The target is a NUDIX domain-containing protein from Flavobacteriales.

Target sequence: MKELNSFNVRVYAICENQGKILTVYEYHNEELYCKFPGGGLEFGEGVLDCLHREFMEELNVKIEITGHLYTQEDYLESIFDGGQILIIYYTARILDPENLMVNTEDINRLEWTDLNENPFKFLTDKIALQKLREKYFKSLDFIL

Starting nanobody, numbered sequentially along the chain rather than by an antibody scheme: EVQLVESGGGLVQAGGSLRLSCVASGITFSSIAMAWYRQPPGNERDWVATIAFEYTKYADSVKGRFTVSRDNAKNTLYLQMNSLEPEDTATYYCWDHRRKIWGQGTLVTVSS

This is the structural model for those sequences.
């Protein structure tokens, strides 16, 4: 019997550029999942340190974190390891896009996905996309 | 390069309706945010309506009378204009916010 006795904190960043967002594709049990880049928080680091580390490790790029977007509000268990999950989403900008590459075996490919598309399977990622789209619309300049 | 072409303008009596279209010429493209503007004769270009994703917003002067919509499969932006008034007389332009490009405009004249 597996008991819920751990928290997994996951931190992701959405990088928008010219109407596209950076997405990654990961295999889990032979099924491909579209995700935002990021990963698990480690002991001894802050959530922003986690994002800088994960982007360098997974994608070989430096980022500027531009703001908080969404913290997951509902109770969530991992379908993969059974721990309780807290997920935090930031917005970020890639500083050295010429260095962008898949830099880990965990990622099948990366893709610049049109902001009109929604390839995500996980509800929390769909909510984060909705939050980004709402922020985008509210930021539009209607004075010409 | 992408170009925007408006159509559907013309002469209409007050209280009437028109539907404007804005088609991207050339190949299919996706736009994120698009807008309609209008320029009354001898005046500045004014914002009318904006659409992005499922969100729309309207200038106060057209709320309840105008509806912006789009069909991404046809790469076409629409403006449905109902209950037209003489002050709606203007050249109407579509605008692609990301690409910073204007259409050529289509003239709408509303007679009393």
């Amino acid at each position: 019997m597996k008991e819920l006795n751990s928290f997994n904190v996951r931190v992701y960043a959405i990088c928008e550029n010219q109407g596209k967002i950076l997405t990654v594709y990961e295999y889990h049990n032979e099924e491909l999942y579209c995700k935002f880049p990021g990963g698990g928080l480690e002991f001894g680091e802050g959530v922003l340190d986690c994002l800088h580390r994960e982007f360098m490790e997974e994608l070989n790029v430096k980022i500027e974190i531009t703001g908080h977007l969404y913290t997951q509000e509902d109770y969530l268990e991992s379908i993969f390891d059974g721990g309780q999950i807290l997920i935090i989403y930031y917005t970020a900008r890639i500083l050295d896009p010429e260095n962008l590459m898949v830099n880990t075996e965990d990622i099948n490919r990366l893709e610049w996905t049109d902001l009109n598309e929604n390839p995500f399977k996980f509800l929390t990622d769909k909510i984060a996309l909705q939050k980004l789209r709402e922020k985008y619309f509210k930021s539009l300049d209607f004075i010409l | 390069e992408v170009q925007l072409v408006e159509s559907g303008g013309g002469l209409v009596q007050a209280g009437g309706s028109l539907r404007l279209s804005c088609v991207a010429s050339g190949i299919t493209f996706s736009s994120i945010a698009m807008a309609w503007y209008r320029q009354p004769p001898g005046n500045e270009r004014d914002w009318v309506a904006t659409i992005a994703f499922e969100y729309t917003k309207y200038a106060d002067s057209v709320k309840g009378r105008f509806t912006v919509s789009r069909d991404n499969a046809k790469n076409t932006l629409y403006l449905q204009m109902n209950s037209l008034e003489p002050e709606d007389t203007a050249t109407y332009y579509c605008w692609d916010h990301r690409r910073k490009i204007w259409g050529q405009g289509t003239l709408v004249t509303v007679s009393s």

Every structure and outcome here is a computed prediction, and none comes from measurement.

Q: Would ordering S30N/Y55H give me a better binder than the starting design?

A: No, it is predicted to be a worse binder. In the binder's CDR2, Tyr55 lies against Arg133, Glu134 and Phe137 on a target helix, whereas the smaller, more polar histidine reaches only Phe137. Binder position 30, in CDR1, just grazes target Asp114 and Asn116 as either serine or asparagine.

Reduced cover of the helix is a likely cost, though the changes are not tested separately. New polar contacts elsewhere, including a salt bridge from binder Arg98 to target Asp114, do not compensate, and the starting design stays.

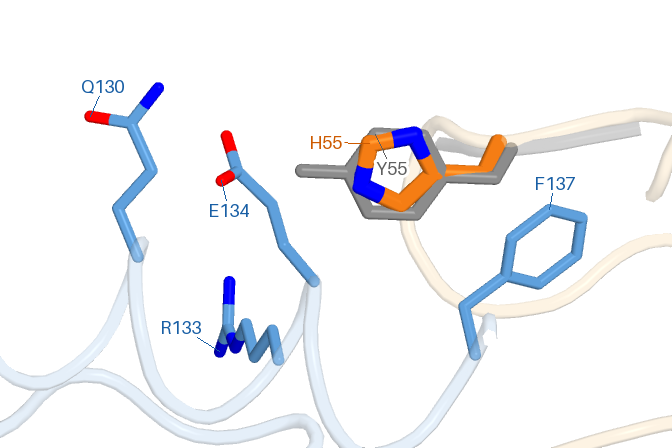
Y55H is shown beside target Gln130, Arg133, Glu134 and Phe137, with the old side chain gray, the new one orange and the target's residues blue. Only one of the repeated predictions is pictured each time, with dashes for its possible hydrogen bonds; the text counts only contacts that most of the models share.

Q: Is F53V/Y55W an improvement over the best design so far for binding the target?

A: No, the prediction is a large step backward. Binder Phe53, in CDR2, normally nestles among target Leu115, Asn116, Arg133 and Tyr136, but this candidate has no reliable modelled placement. Valine may be too short to fill that site, or tryptophan too bulky to replace binder Tyr55 along the helix. Neither change is kept.

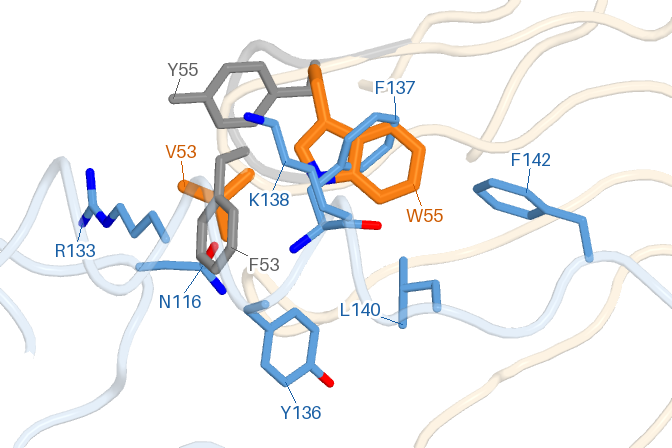
F53V/Y55W is laid onto the earlier design's pose, near target residues including Asn116, Arg133, Tyr136 and Phe137.

Q: If the I32L candidate were made, would it lose grip on the target?

A: No, its grip is predicted to tighten. Binder residue 32, in CDR1, touches target Gly19, Leu115 and Tyr136 both before and after. The gains appear around it: binder Ala33 meets target Tyr136, binder Glu54 forms a salt bridge with target Arg133, and binder Arg70 hydrogen-bonds to target Asn116.

Leucine is as large as isoleucine but branches farther from the backbone, which may let the loop settle more comfortably on this largely nonpolar patch. I32L is carried forward.

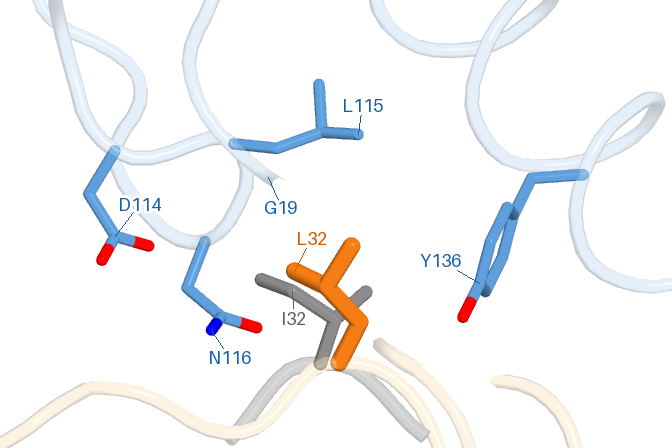
I32L is shown with target Gly19, Asp114, Leu115, Asn116 and Tyr136.

Q: Would ordering S30N/Y55M give me a better binder than I have now?

A: No, the modelled binding is about equivalent. Binder Met55 keeps tyrosine's contacts with target Arg133, Glu134 and Phe137, suggesting that a long, flexible nonpolar chain can stand in for the ring here. Binder Asn30 loses the hydrogen bond that Ser30 now makes to target Asp114.

Elsewhere, the contacts that arrived with I32L disappear while binder Lys57 and Arg98 gain polar ones, so gains and losses may cancel. The best design so far is unchanged.

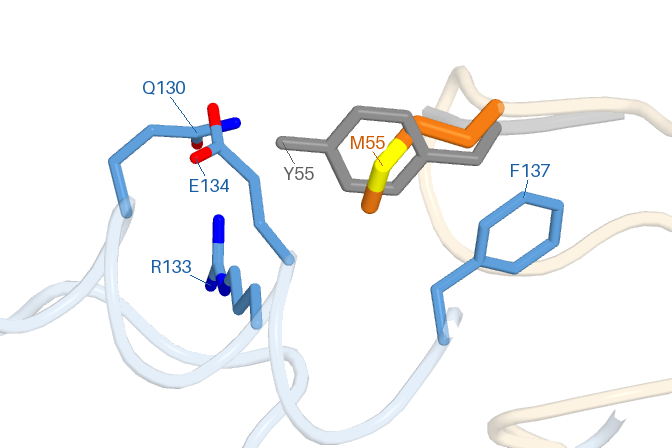
Y55M is shown against target Gln130, Arg133, Glu134 and Phe137.

Q: Does F53Q/Y55H improve on the best design so far?

A: No, it is a major step backward in predicted binding, and no dependable arrangement of the complex emerges. Glutamine puts a polar amide where the binder's Phe53 ring meets target Leu115 and Tyr136, while histidine shortens the side chain at binder position 55. Both could erode the nonpolar contact made by CDR2, and their shares cannot be separated. The pair is dropped.

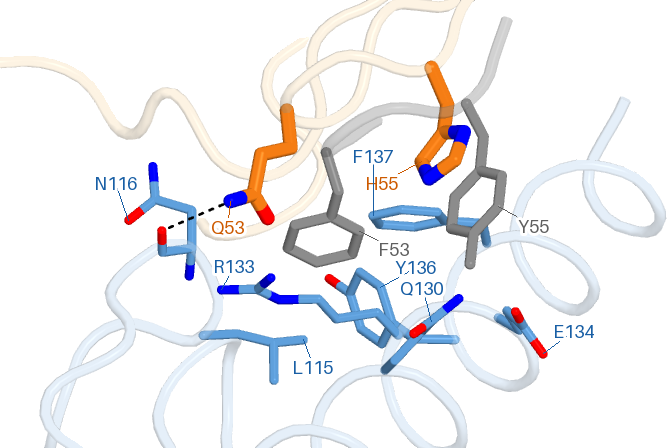
F53Q/Y55H is shown among target residues including Leu115, Arg133, Tyr136 and Phe137.

Q: Would the binder lose grip with F53S alone?

A: Yes, its predicted grip loosens sharply, and the candidate cannot be placed on the target with confidence. This change isolates binder position 53. Serine's small, polar side chain cannot span the space between target Leu115, Asn116, Arg133 and Tyr136, which suggests that the ring acts as an anchor. The earlier valine and glutamine candidates fit that reading, and the binder keeps Phe53.

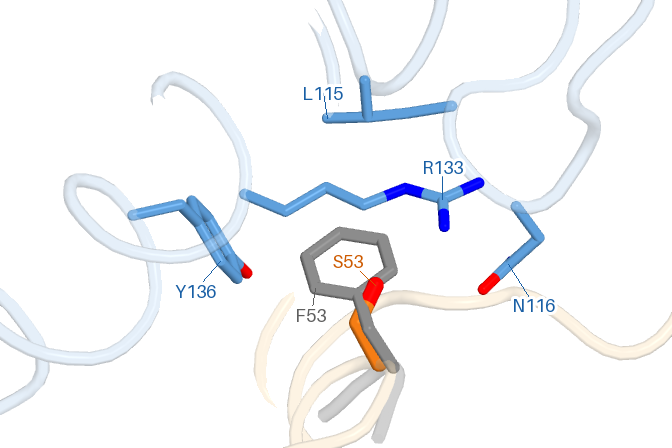
F53S is laid onto the earlier design's pose beside target Leu115, Asn116, Arg133 and Tyr136.

Q: Would ordering A33L get me a better binder?

A: No, a far worse binder is predicted. Binder Ala33, in CDR1, fits its methyl group against target Tyr136 and Leu140. With leucine there, the binding geometry is too uncertain to read contacts from. Crowding is a plausible cause, since even a nonpolar surface cannot accept a larger nonpolar group without room for it. Alanine stays.

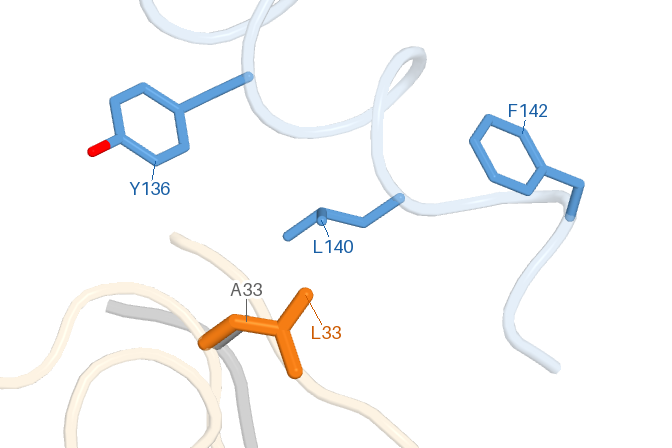
A33L is shown with target Tyr136, Leu140 and Phe142.

Q: Is S31Y/Y55K an improvement over the best design so far?

A: No, computed binding takes a large step backward, with no trustworthy docking position. Binder Ser31 makes a backbone hydrogen bond to target Asn116, and a bulky tyrosine might push that stretch of CDR1 out of place. At binder position 55, lysine replaces a broad ring with a positive charge near target Arg133. Either could be responsible, and both are discarded.

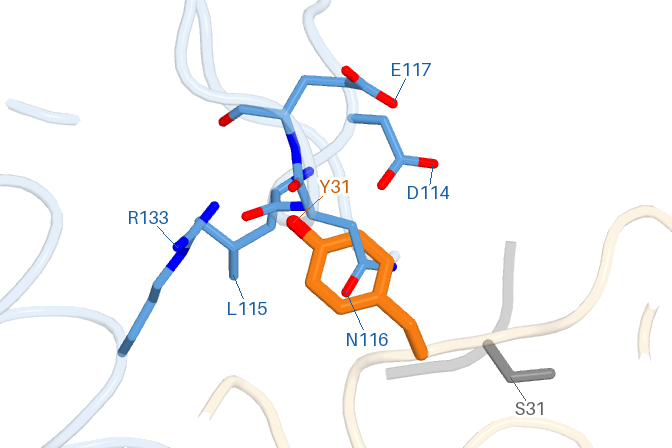
S31Y is laid onto the earlier design's pose near target Asp114, Leu115, Asn116, Glu117 and Arg133.

Q: If T50S/F53W were made, would it lose grip on the target?

A: No, its grip is expected to tighten. Binder Trp53 keeps the ring contacts with target Leu115, Arg133 and Tyr136 and adds a hydrogen bond to Asn116. Its indole offers a donor that phenylalanine lacks. Binder Ser50, a methyl group smaller than threonine, touches target Phe137 as well as Phe142.

The surroundings shift too. Binder Ala33 trades target Tyr136 and Leu140 for Phe142, and binder Glu54 loses its salt bridge. In the binder's framework, Arg45 and Trp47 reach target Leu144 and Ile143, respectively. A better-filled site and a closer fit to the target's tail may both help, so neither change gets sole credit. Both are carried forward with I32L.

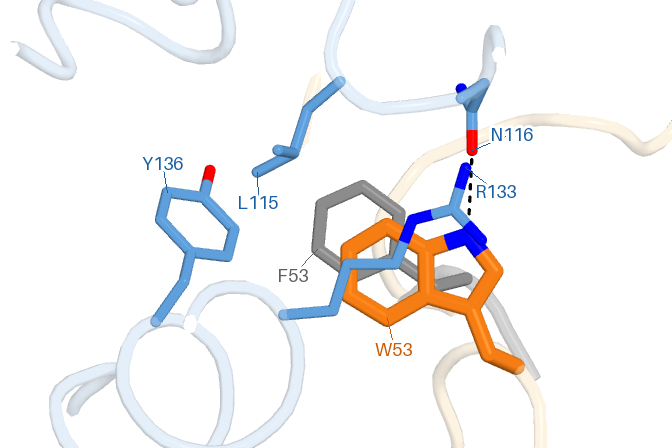
F53W is shown among target Leu115, Asn116, Arg133 and Tyr136.

Q: Would ordering Y55M/H97R give me a better binder than I have now?

A: No, it is modelled as a much worse binder. In the best design so far, binder Tyr55 also hydrogen-bonds to the backbone of target Gln130. Methionine loses that bond and the contact with target Arg133. In CDR3, binder His97 rests against target Leu140 and Phe142, but arginine keeps only Leu140. Binder Tyr37 also loses touch with target Phe142.

Methionine was tolerated earlier, so the cost may come from its altered surroundings, from placing a charged arginine by the target's nonpolar tail, or from both. Neither change is kept.

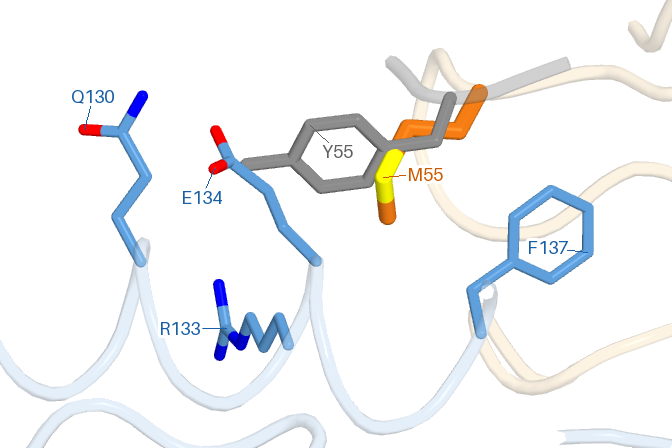
Y55M is shown alongside target Gln130, Arg133, Glu134 and Phe137.

Q: Is W53F/R98L an improvement for binding the target?

A: No, it is predicted to be a big step backward. Phenylalanine at binder position 53 occupies the same site but gives up the hydrogen bond to target Asn116. Binder Arg98, in CDR3, has a salt bridge to target Asp114 and a hydrogen bond to the backbone of target Gly19, whereas leucine merely leans on target Gln18.

Binder Tyr55 and Lys57 also lose hydrogen bonds to the target's backbone. The combined loss of polar links plausibly explains the result, and the candidate is set aside.

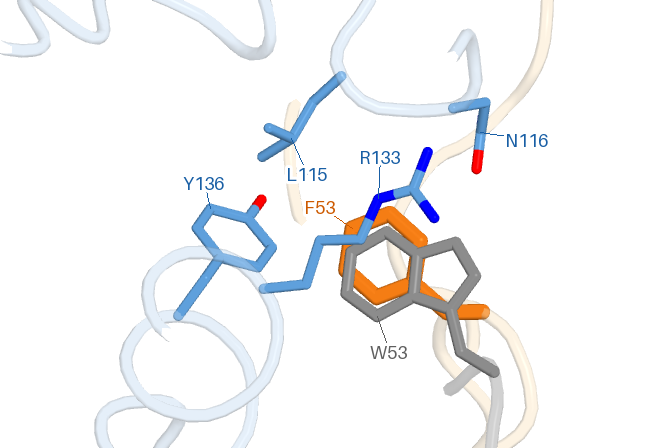
W53F is shown with target Leu115, Asn116, Arg133 and Tyr136.

Q: Would a binder carrying S30N/R99N lose grip on the target?

A: No, its modelled grip tightens. Binder residue 30 only brushes target Asn116 before and after, and binder residue 99, in CDR3, has no lasting contact in either form. Elsewhere, binder Ala33 loses its contact with target Phe142.

The contacts do not explain this gain. An effect on loop shape or overall charge is possible, but remains a guess. Both changes join the best design so far.

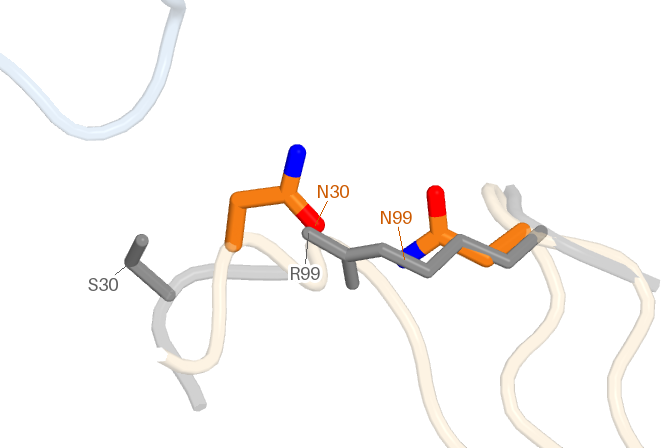
S30N/R99N is shown with the old binder laid onto the new pose and no target residue close enough to be drawn.

Q: Would ordering L32P/W53F give me a better binder?

A: No, predicted binding is far worse. Binder Pro32 still meets target Gly19 and Tyr136 but loses leucine's contact with Leu115, and binder Phe53 again lacks the hydrogen bond to target Asn116. Binder Ala33, Tyr55 and His97 lose contacts as well.

Proline restricts the backbone and may distort CDR1, although its effect cannot be separated from the loss of tryptophan. Neither change is adopted.

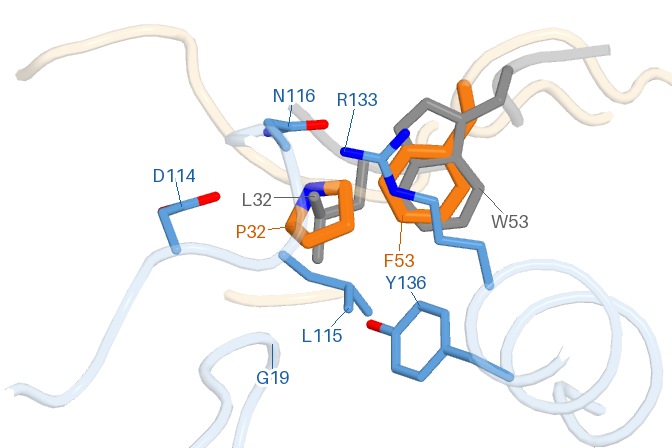
L32P/W53F is shown near target residues including Gly19, Leu115, Asn116 and Tyr136.

Q: Is K57W an improvement over the best design so far?

A: No, it is a large step backward in computed binding. Binder Lys57, in CDR2, lies along target Phe137 and hydrogen-bonds to the backbone of target Leu140. With tryptophan, the prediction settles on no convincing complex. A rigid double ring may simply not fit where the slender lysine does, and lysine is retained.

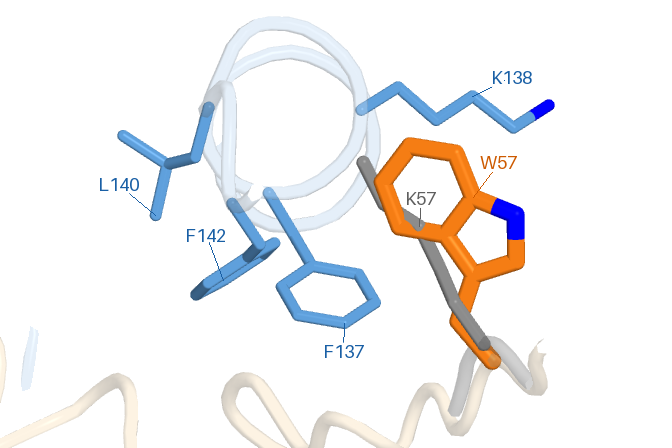
K57W is laid onto the earlier design's pose beside target Phe137, Lys138, Leu140 and Phe142.

Q: If Y55F/K57L were made, would it lose grip on the target?

A: No, its predicted grip stays about the same. Binder Phe55 covers target Gln130, Arg133, Glu134 and Phe137, and binder Leu57 still touches target Phe137. The hydrogen bonds from these positions to the backbone of target Gln130 and Leu140 are gone.

This suggests that shape and surface contact matter more here than those bonds, and that tryptophan's trouble at binder position 57 is its bulk. With no clear gain, the pair is not carried forward.

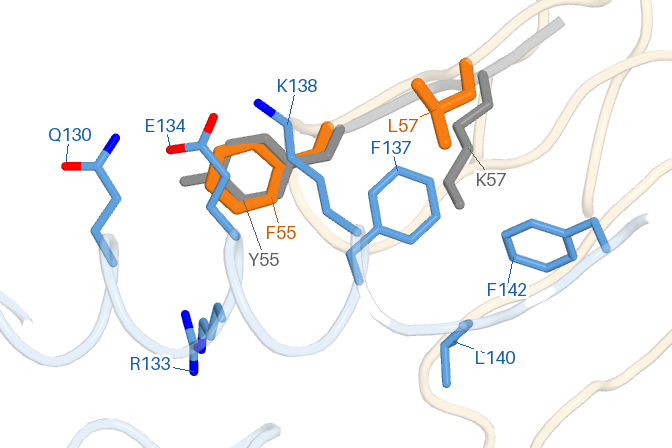
Y55F/K57L is shown with target residues including Gln130, Arg133, Phe137 and Leu140.

The best design overall carries S30N/I32L/T50S/F53W/R99N. It is predicted to bind far better than the starting nanobody, and its interface is modelled with confidence.

Final sequence: EVQLVESGGGLVQAGGSLRLSCVASGITFNSLAMAWYRQPPGNERDWVASIAWEYTKYADSVKGRFTVSRDNAKNTLYLQMNSLEPEDTATYYCWDHRNKIWGQGTLVTVSS

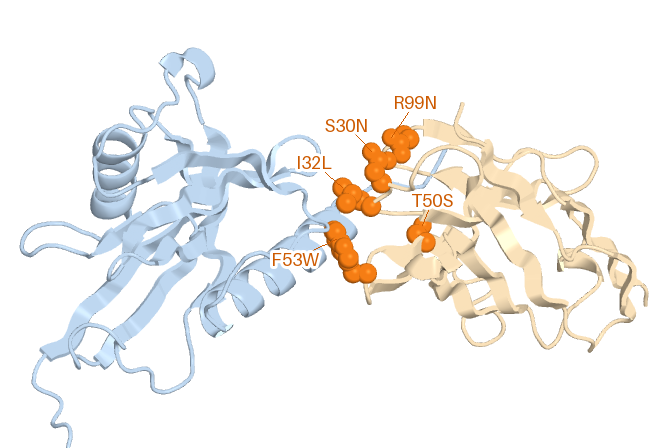
The whole final complex is shown with the target pale blue, the binder pale orange and the side chains that differ from the start as orange spheres.

Against this target, the predictions favor a large aromatic side chain at binder position 53, set among target Leu115, Arg133 and Tyr136. The preferred version is tryptophan, which also hydrogen-bonds to target Asn116, in combination with binder Ser50. Nearby, they favor leucine at binder position 32 and a small residue at 33. Binder position 55 does well with tyrosine covering the target helix around Arg133 and Phe137, and position 57 with lysine, though phenylalanine and leucine together serve about equally.

The favored design also holds the target's nonpolar tail, from Leu140 to Leu144, with binder Ala35, Tyr37, Arg45, Trp47 and His97. Polar links include the backbone hydrogen bond between binder Ser31 and target Asn116 and the salt bridge from binder Arg98 to target Asp114.

The clearest things to avoid in the binder are a small or nonaromatic residue at 53 and added bulk at 33 or 57. The predictions also count against tyrosine at 31, proline at 32, histidine, lysine or tryptophan at 55, arginine at 97 and leucine at 98, but less firmly, because each appears only alongside another change.